Student: What is the starting design, and how does it sit on its target?

Target, a bacterial transcription factor zinc-finger domain-containing protein: MYYKWRQSPQLIQRYRMNCTSCDEPMIVLEVNEVEVDYCLECGGIWLDSGELGILLGDESKVKHVLKEAIPAPKKTETYRKCPICLKKMEEIEIGKDKKIFIDRCRNSHGLWFDRGELRNFAEFMDHGEGSKVVKLLKEMFGE

Starting 80-residue minibinder: MRLRVYDPRTRNRPPARATIDMDDDGVSVTTYPDPDDPDATISVEVEELPDADDGGTYYVFTIHFADFPDRPLVLRIRRQ

This is the structural model for those sequences.
Amino acid sequence: MYYKWRQSPQLIQRYRMNCTSCDEPMIVLEVNEVEVDYCLECGGIWLDSGELGILLGDESKVKHVLKEAIPAPKKTETYRKCPICLKKMEEIEIGKDKKIFIDRCRNSHGLWFDRGELRNFAEFMDHGEGSKVVKLLKEMFGE
Amino acid sequence: MRLRVYDPRTRNRPPARATIDMDDDGVSVTTYPDPDDPDATISVEVEELPDADDGGTYYVFTIHFADFPDRPLVLRIRRQ
């Protein structure tokens, strides 16, 4: 009885998002009412479209930074697929002194951050009066 | 401040698998078993460390997932 429910299609559907880097199931963390998908294996993070600005408390600045981002230089044949639509994402580059690389869904489903890149982005956004949440993210997901 | 850890299979299922509340009085941790999967447990260890540089404290949370036993989540959060 209990064993049958574990093999049902409902149970399979409960792993709705796998890590785009390592294909492991992701957990969901809620940080101040923003849901963050986190990979326990590699430390990568997925944020749905619009959530980065809400999480960092500066939606307009985040929107402008992402609009001004440039395509990352092609380094390898490595690419990541959007965990929602499964299509190849574009890699974008932000910053000049310490470059930040983020994968963006071409269908605007969200953003993927490799381990450490969300902290780096939060540092980039912090110009001396960063929000408490920016400081929190730097401590939680940084080294 | 409140952190919640949800089942990786759904995003809006109360109760959360774990809730961590932090305030001026300290930290409290609550875990909730999954009634449909009692073996898929979550445990939370907390360590409070002094920060001699600015008189505050850090909390280090180590979150263990029975489904992923070799992959604890370690979170470091400054109190205040």
């Amino acid at each position: 009885m209990y064993y049958k429910w574990r093999q049902s299609p409902q149970l399979i559907q409960r792993y709705r998002m796998n890590c785009t880097s390592c294909d492991e199931p992701m957990i969901v963390l809620e940080v101040n009412e923003v849901e963050v998908d986190y990979c326990l294996e590699c430390g990568g993070i997925w944020l749905d479209s619009g959530e980065l600005g809400i999480l960092l408390g500066d939606e307009s600045k985040v929107k402008h930074v992402l609009k001004e981002a440039i395509p990352a230089p092609k380094k390898t044949e490595t690419y990541r697929k959007c965990p929602i639509c499964l299509k190849k994402m574009e890699e974008i580059e932000i910053g000049k002194d310490k470059k930040i690389f983020i994968d963006r869904c071409r269908n605007s489903h969200g953003l993927w951050f490799d381990r450490g890149e969300l902290r780096n982005f939060a540092e980039f956004m912090d110009h001396g009066e960063g929000s408490k949440v920016v400081k929190l993210l730097k401590e939680m997901f940084g080294e | 401040m409140r952190l919640r850890v949800y089942d990786p299979r759904t995003r809006n299922r109360p109760p959360a698998r774990a809730t961590i509340d932090m305030d001026d009085d300290g930290v409290s941790v609550t875990t909730y078993p999954d009634p449909d999967d009692p073996d898929a447990t979550i445990s939370v260890e907390v360590e409070e460390l002094p920060d001699a540089d600015d008189g505050g404290t850090y909390y280090v949370f180590t979150i263990h997932f029975a489904d992923f036993p070799d992959r604890p989540l370690v979170l470091r959060i400054r109190r205040q």

Tutor: Everything said here about structures and binding comes from computation, not measurement. The binder's first strand pairs with the target's Val28 and Glu30. Its Phe65, Phe68 and Leu73 cover a hydrophobic patch around the target's Ile27 and Leu40, while its last strand reaches the helix bearing Glu139 and Met140. Each variant builds on the template, the best design so far.

Student: What does p.Tyr6Asn do?

Tutor: It gives a predicted loss. Tyr6, in the binder's first strand, packs against the target's Val28 and hydrogen-bonds to its backbone. With asparagine, no reliable pose emerges, perhaps because this small polar residue covers valine poorly and favors strands less.

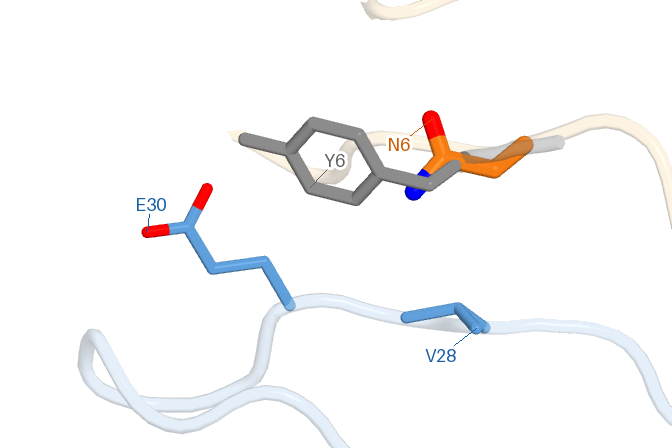
The p.Tyr6Asn site with target Val28 and Glu30, with old side chains gray, new ones orange and target residues blue in all close-ups. In every panel, a dashed line is a polar contact in that particular model; the text counts only contacts that most of the models share.

Student: And p.Arg76Lys, in the last strand?

Tutor: It scores level, so the template stays. Arginine's backbone bond to the target's Met140 gives way to faint contact with Glu139 and Met140, apparently at little cost.

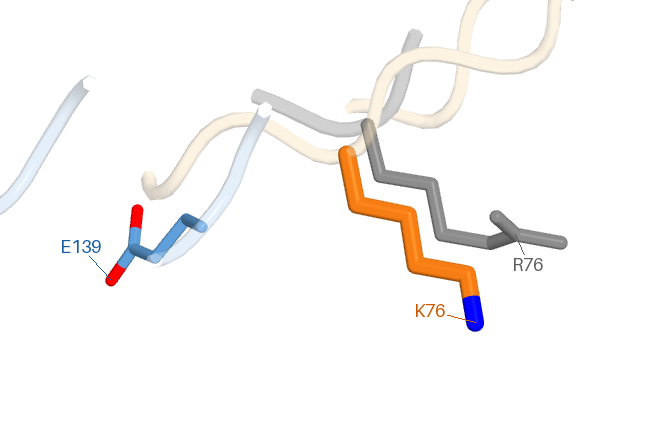
The p.Arg76Lys change beside target Glu139.

Student: What about p.Arg11Pro?

Tutor: Computed binding goes up, and this becomes the template. The loop residue trades a salt bridge with the target's Asp48 for packing against Arg16 and Val28, and the binder's Pro8 adds contact with target Tyr15. Proline may steady the loop while offering a nonpolar surface.

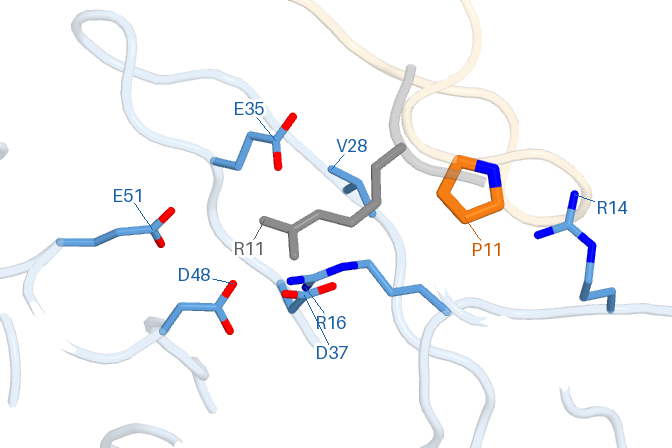
The p.Arg11Pro change with target Arg14, Arg16, Val28 and Asp48 among the residues drawn.

Student: How does p.Arg2Glu fare?

Tutor: It scores below the template. Arg2 only grazes the target's Glu30, Val31 and Asn32, whereas glutamate forms backbone hydrogen bonds with Asn32. Those contacts don't explain the loss, though a negative charge near Glu30 might.

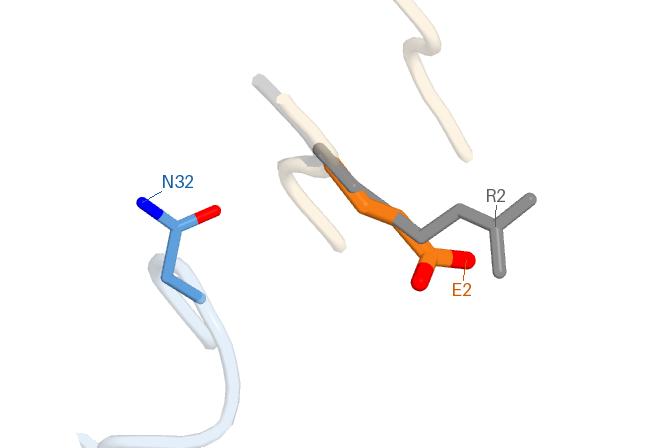
The p.Arg2Glu change beside target Asn32.

Student: And p.Pro11Glu?

Tutor: The modelled interface deteriorates. Proline's packing on the target's Arg16 and Val28 disappears, and glutamate merely brushes Gln13, Arg14 and Tyr15. This loop position seems to prefer the compact ring to either charged residue.

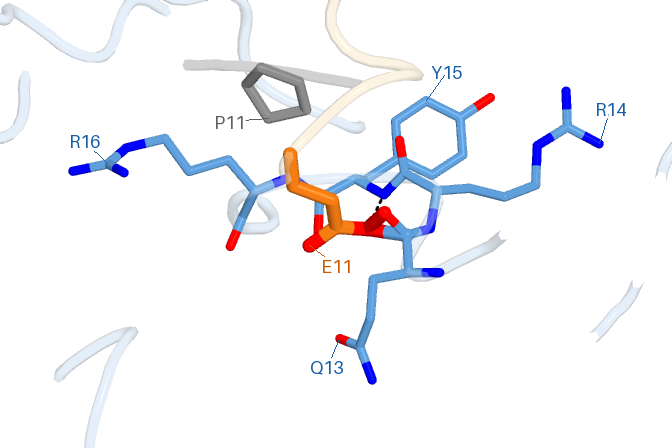
The p.Pro11Glu change near target Gln13, Arg14, Tyr15 and Arg16, with the old binder overlaid on the new pose.

Student: What happens with p.Leu73His?

Tutor: A large predicted loss. From the last strand, leucine nestles against the target's Leu29, Tyr38 and Leu40; histidine leaves the pose uncertain. Its polar ring probably suits that greasy surface poorly.

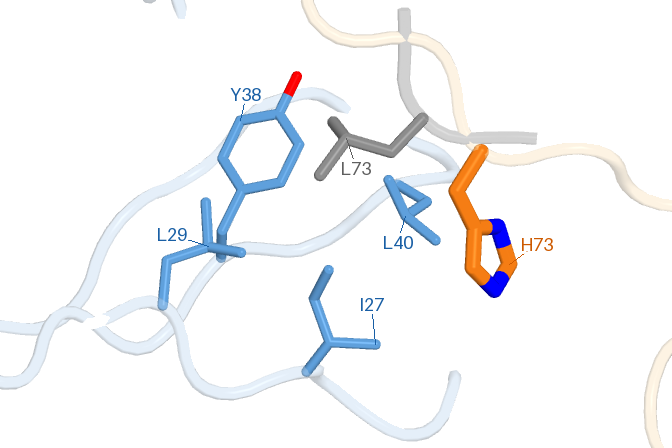
The p.Leu73His site with target Ile27, Leu29, Tyr38 and Leu40.

Student: What about p.Asp7Pro?

Tutor: It scores above the template and replaces it. Aspartate has no stable target contact, and proline only skims Ile27 and Val28, but the pose shifts. The binder's Pro8 leaves Tyr15 and gains Pro25 and Met26, while its Arg9 reaches Val28. The benefit is plausibly indirect, through loop shape.

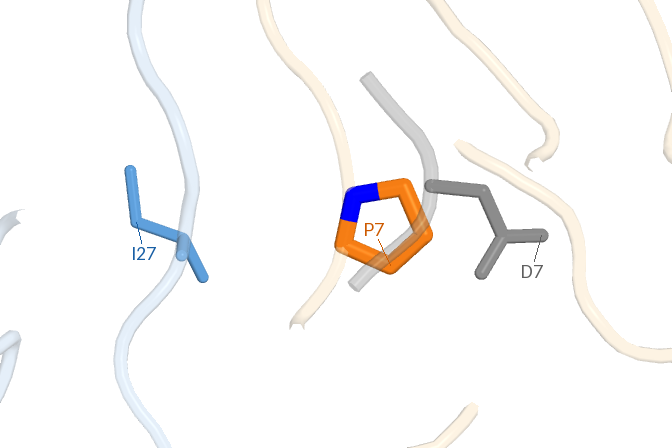
The p.Asp7Pro change beside target Ile27.

Student: And p.Leu73Arg?

Tutor: Computed binding goes down sharply. Arginine keeps contact with the target's Leu40 and hydrogen-bonds to its backbone, but loses leucine's packing on Tyr38. The pose moves, salt bridges rearrange, and the binder's Pro8 leaves Ile27. A charge seems ill suited to this patch.

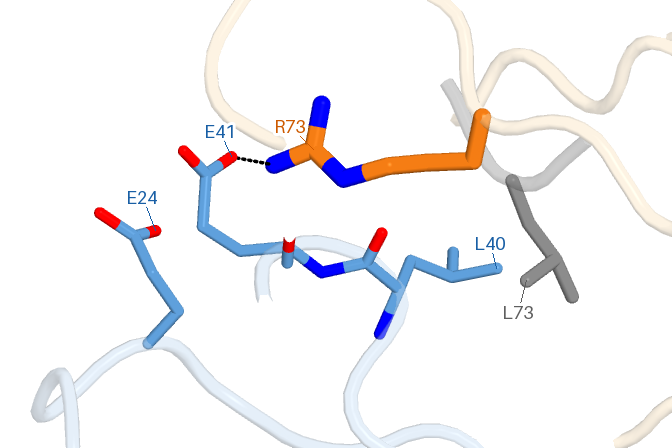
The p.Leu73Arg change near target Glu24, Leu40 and Glu41, with the old binder overlaid on the new pose.

Student: What if p.Arg71Lys, p.Arg76Met and p.Ile77Val come together?

Tutor: Predicted binding holds steady, and none is kept. Lys71, in a loop, preserves arginine's salt bridges to the target's Glu24 and Glu41. Val77 packs on Leu136 and Met140 as isoleucine does, and Met76 turns a faint contact into a backbone bond with Met140. The main chemistry survives, though individual effects could cancel.

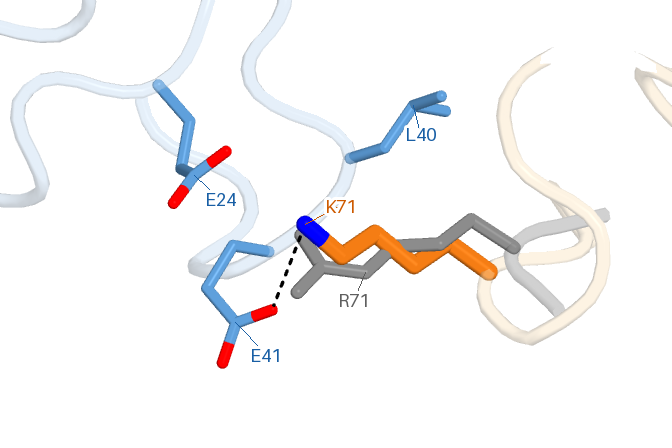
The p.Arg71Lys change with target Glu24, Leu40 and Glu41.

Student: How about p.Leu73Gln?

Tutor: It scores far below the template. Glutamine still touches the target's Tyr38 and Leu40, even hydrogen-bonding to Tyr38, but the pose shifts and the binder's Pro8 and Arg9 lose their packing on Ile27 and Val28. A polar bond apparently cannot replace leucine's hydrophobic fit.

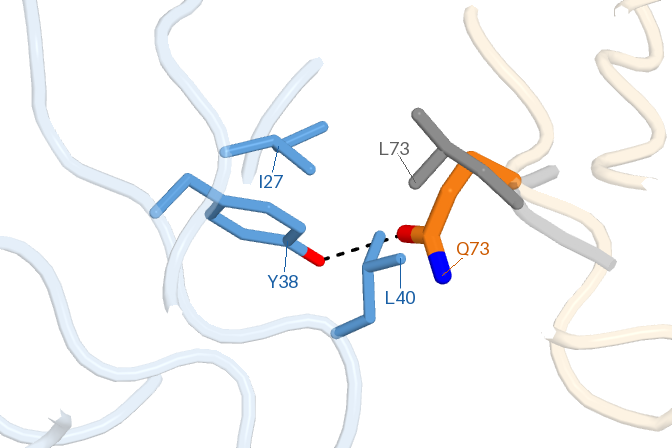
The p.Leu73Gln change with target Ile27, Tyr38 and Leu40.

Student: And p.Arg2Glu with p.Arg4Glu and p.Asn12Leu?

Tutor: The modelled interface deteriorates badly, with no dependable pose. In the template, Arg4 pairs backbones and forms a salt bridge with the target's Glu30, Arg2 grazes it, and Asn12 has no lasting contact. Glutamates there could repel Glu30, but the blame cannot be apportioned.

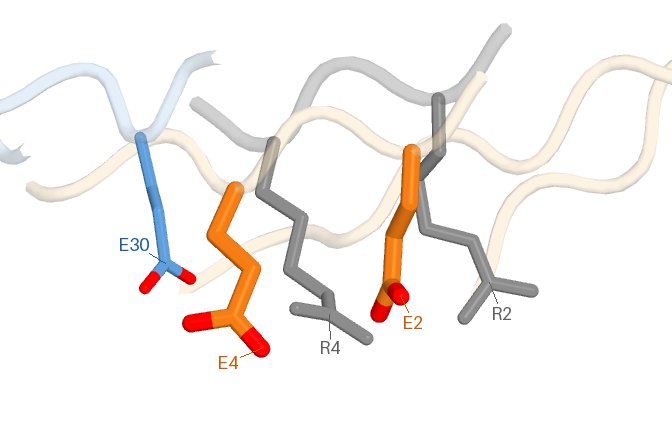
The p.Arg4Glu and p.Arg2Glu sites beside target Glu30.

Student: What about p.Tyr6Phe, p.Pro14Thr and p.Asp36Gln?

Tutor: Together they bring a predicted gain, and all enter the template. Phe6 keeps the backbone pairing and packing with the target's Val28, dropping tyrosine's hydrogen bond to Glu30. Loop positions 14 and 36 have no stable target contact before or after. The contacts don't explain the gain, and no single change can claim it.

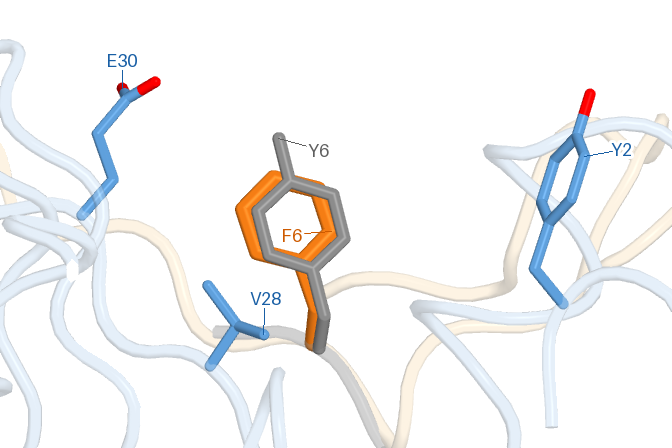
The p.Tyr6Phe change with target Tyr2, Val28 and Glu30.

Student: What does p.Leu73Pro do?

Tutor: Computed binding goes down steeply. Where leucine rests on the target's Tyr38 and Leu40, proline yields no trustworthy pose. Though nonpolar, it is short and lacks a backbone NH, so it may distort the strand.

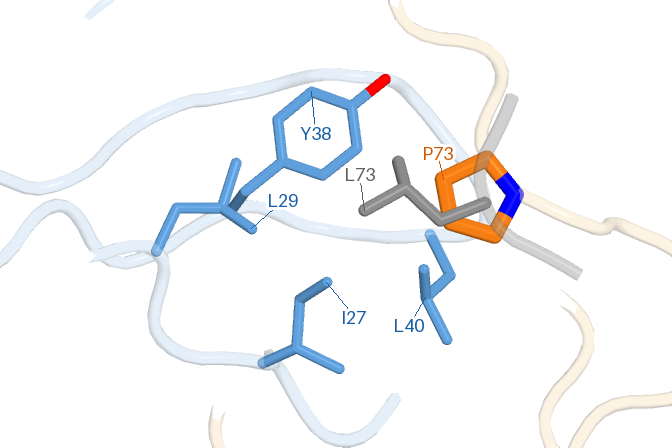
The p.Leu73Pro site with target Ile27, Leu29, Tyr38 and Leu40.

Student: And p.Met1Gln, p.Thr10Glu and p.Asn12Gly?

Tutor: The variant scores about even, leaving the template unchanged. Met1's packing on the target's Leu136 fades to light contact with Leu136 and Asn32. Glu10 loses threonine's slight touch on Arg14, and position 12 stays unengaged. These contacts look peripheral.

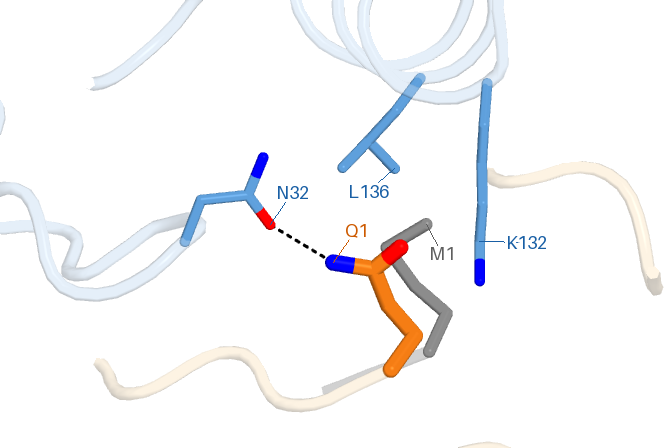
The p.Met1Gln change with target Asn32, Lys132 and Leu136.

Student: How does p.Arg71Trp fare?

Tutor: It brings a predicted loss. Tryptophan still packs on the target's Leu40 and hydrogen-bonds to Glu41, but the salt bridges to Glu24 and Glu41 vanish. Since the lysine variant keeps them and holds level, positive charge probably matters here.

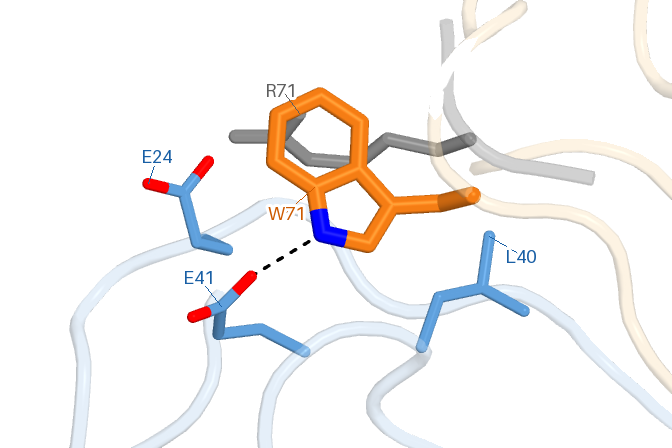
The p.Arg71Trp change with target Glu24, Leu40 and Glu41.

Student: And p.Phe65Thr, p.Leu73Phe and p.Arg79Gln?

Tutor: That variant scores well below the template. Thr65 gives up phenylalanine's packing on the target's Ile27 and Leu40. Phe73 adds Ile27 and Leu29 to leucine's contacts, and position 79 stays out of contact. Losing Phe65 or crowding the patch could be responsible; neither is tested alone.

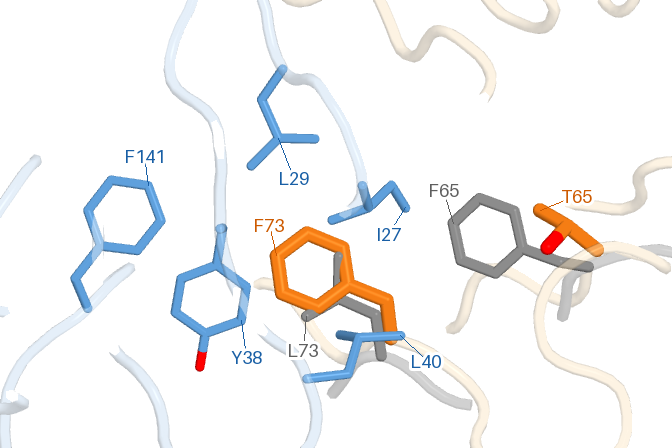
The p.Leu73Phe and p.Phe65Thr changes with target Ile27, Leu29, Tyr38, Leu40 and Phe141.

Student: Which design comes out best overall?

Tutor: The one carrying p.Tyr6Phe, p.Asp7Pro, p.Arg11Pro, p.Pro14Thr and p.Asp36Gln. It shows a large predicted gain over the start, with a confidently modelled interface.

Its sequence: MRLRVFPPRTPNRTPARATIDMDDDGVSVTTYPDPQDPDATISVEVEELPDADDGGTYYVFTIHFADFPDRPLVLRIRRQ

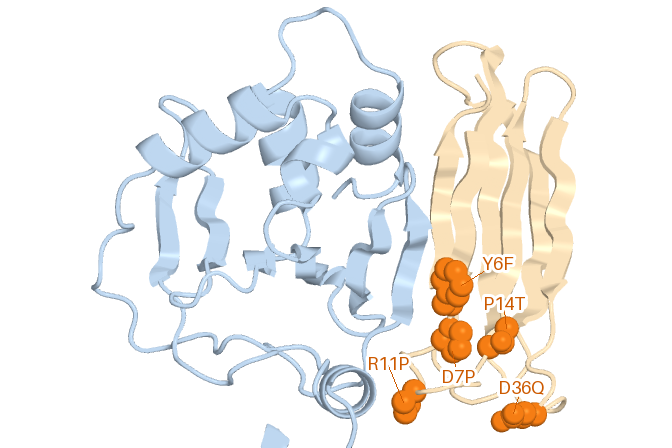
The whole final complex, with the target pale blue, the binder pale orange and side chains differing from the start as orange spheres.

Student: So what does this target want from a binder?

Tutor: The predictions favor a strand paired with the target's Val28 and Glu30, carrying Arg4 and an aromatic residue at 6, followed by a loop with prolines at 7 and 11. They favor hydrophobic cover for the target's Ile27, Tyr38 and Leu40, from Phe65 and especially Leu73, and a positive residue at 71 facing Glu24 and Glu41. In the best model, the binder's Leu75 and Ile77 also cover the target's Met140, and Arg78 pairs with Glu139. They disfavor polar residues or proline at 73, asparagine at 6, tryptophan at 71, charge at 11 and added negative charge near the target's Glu30.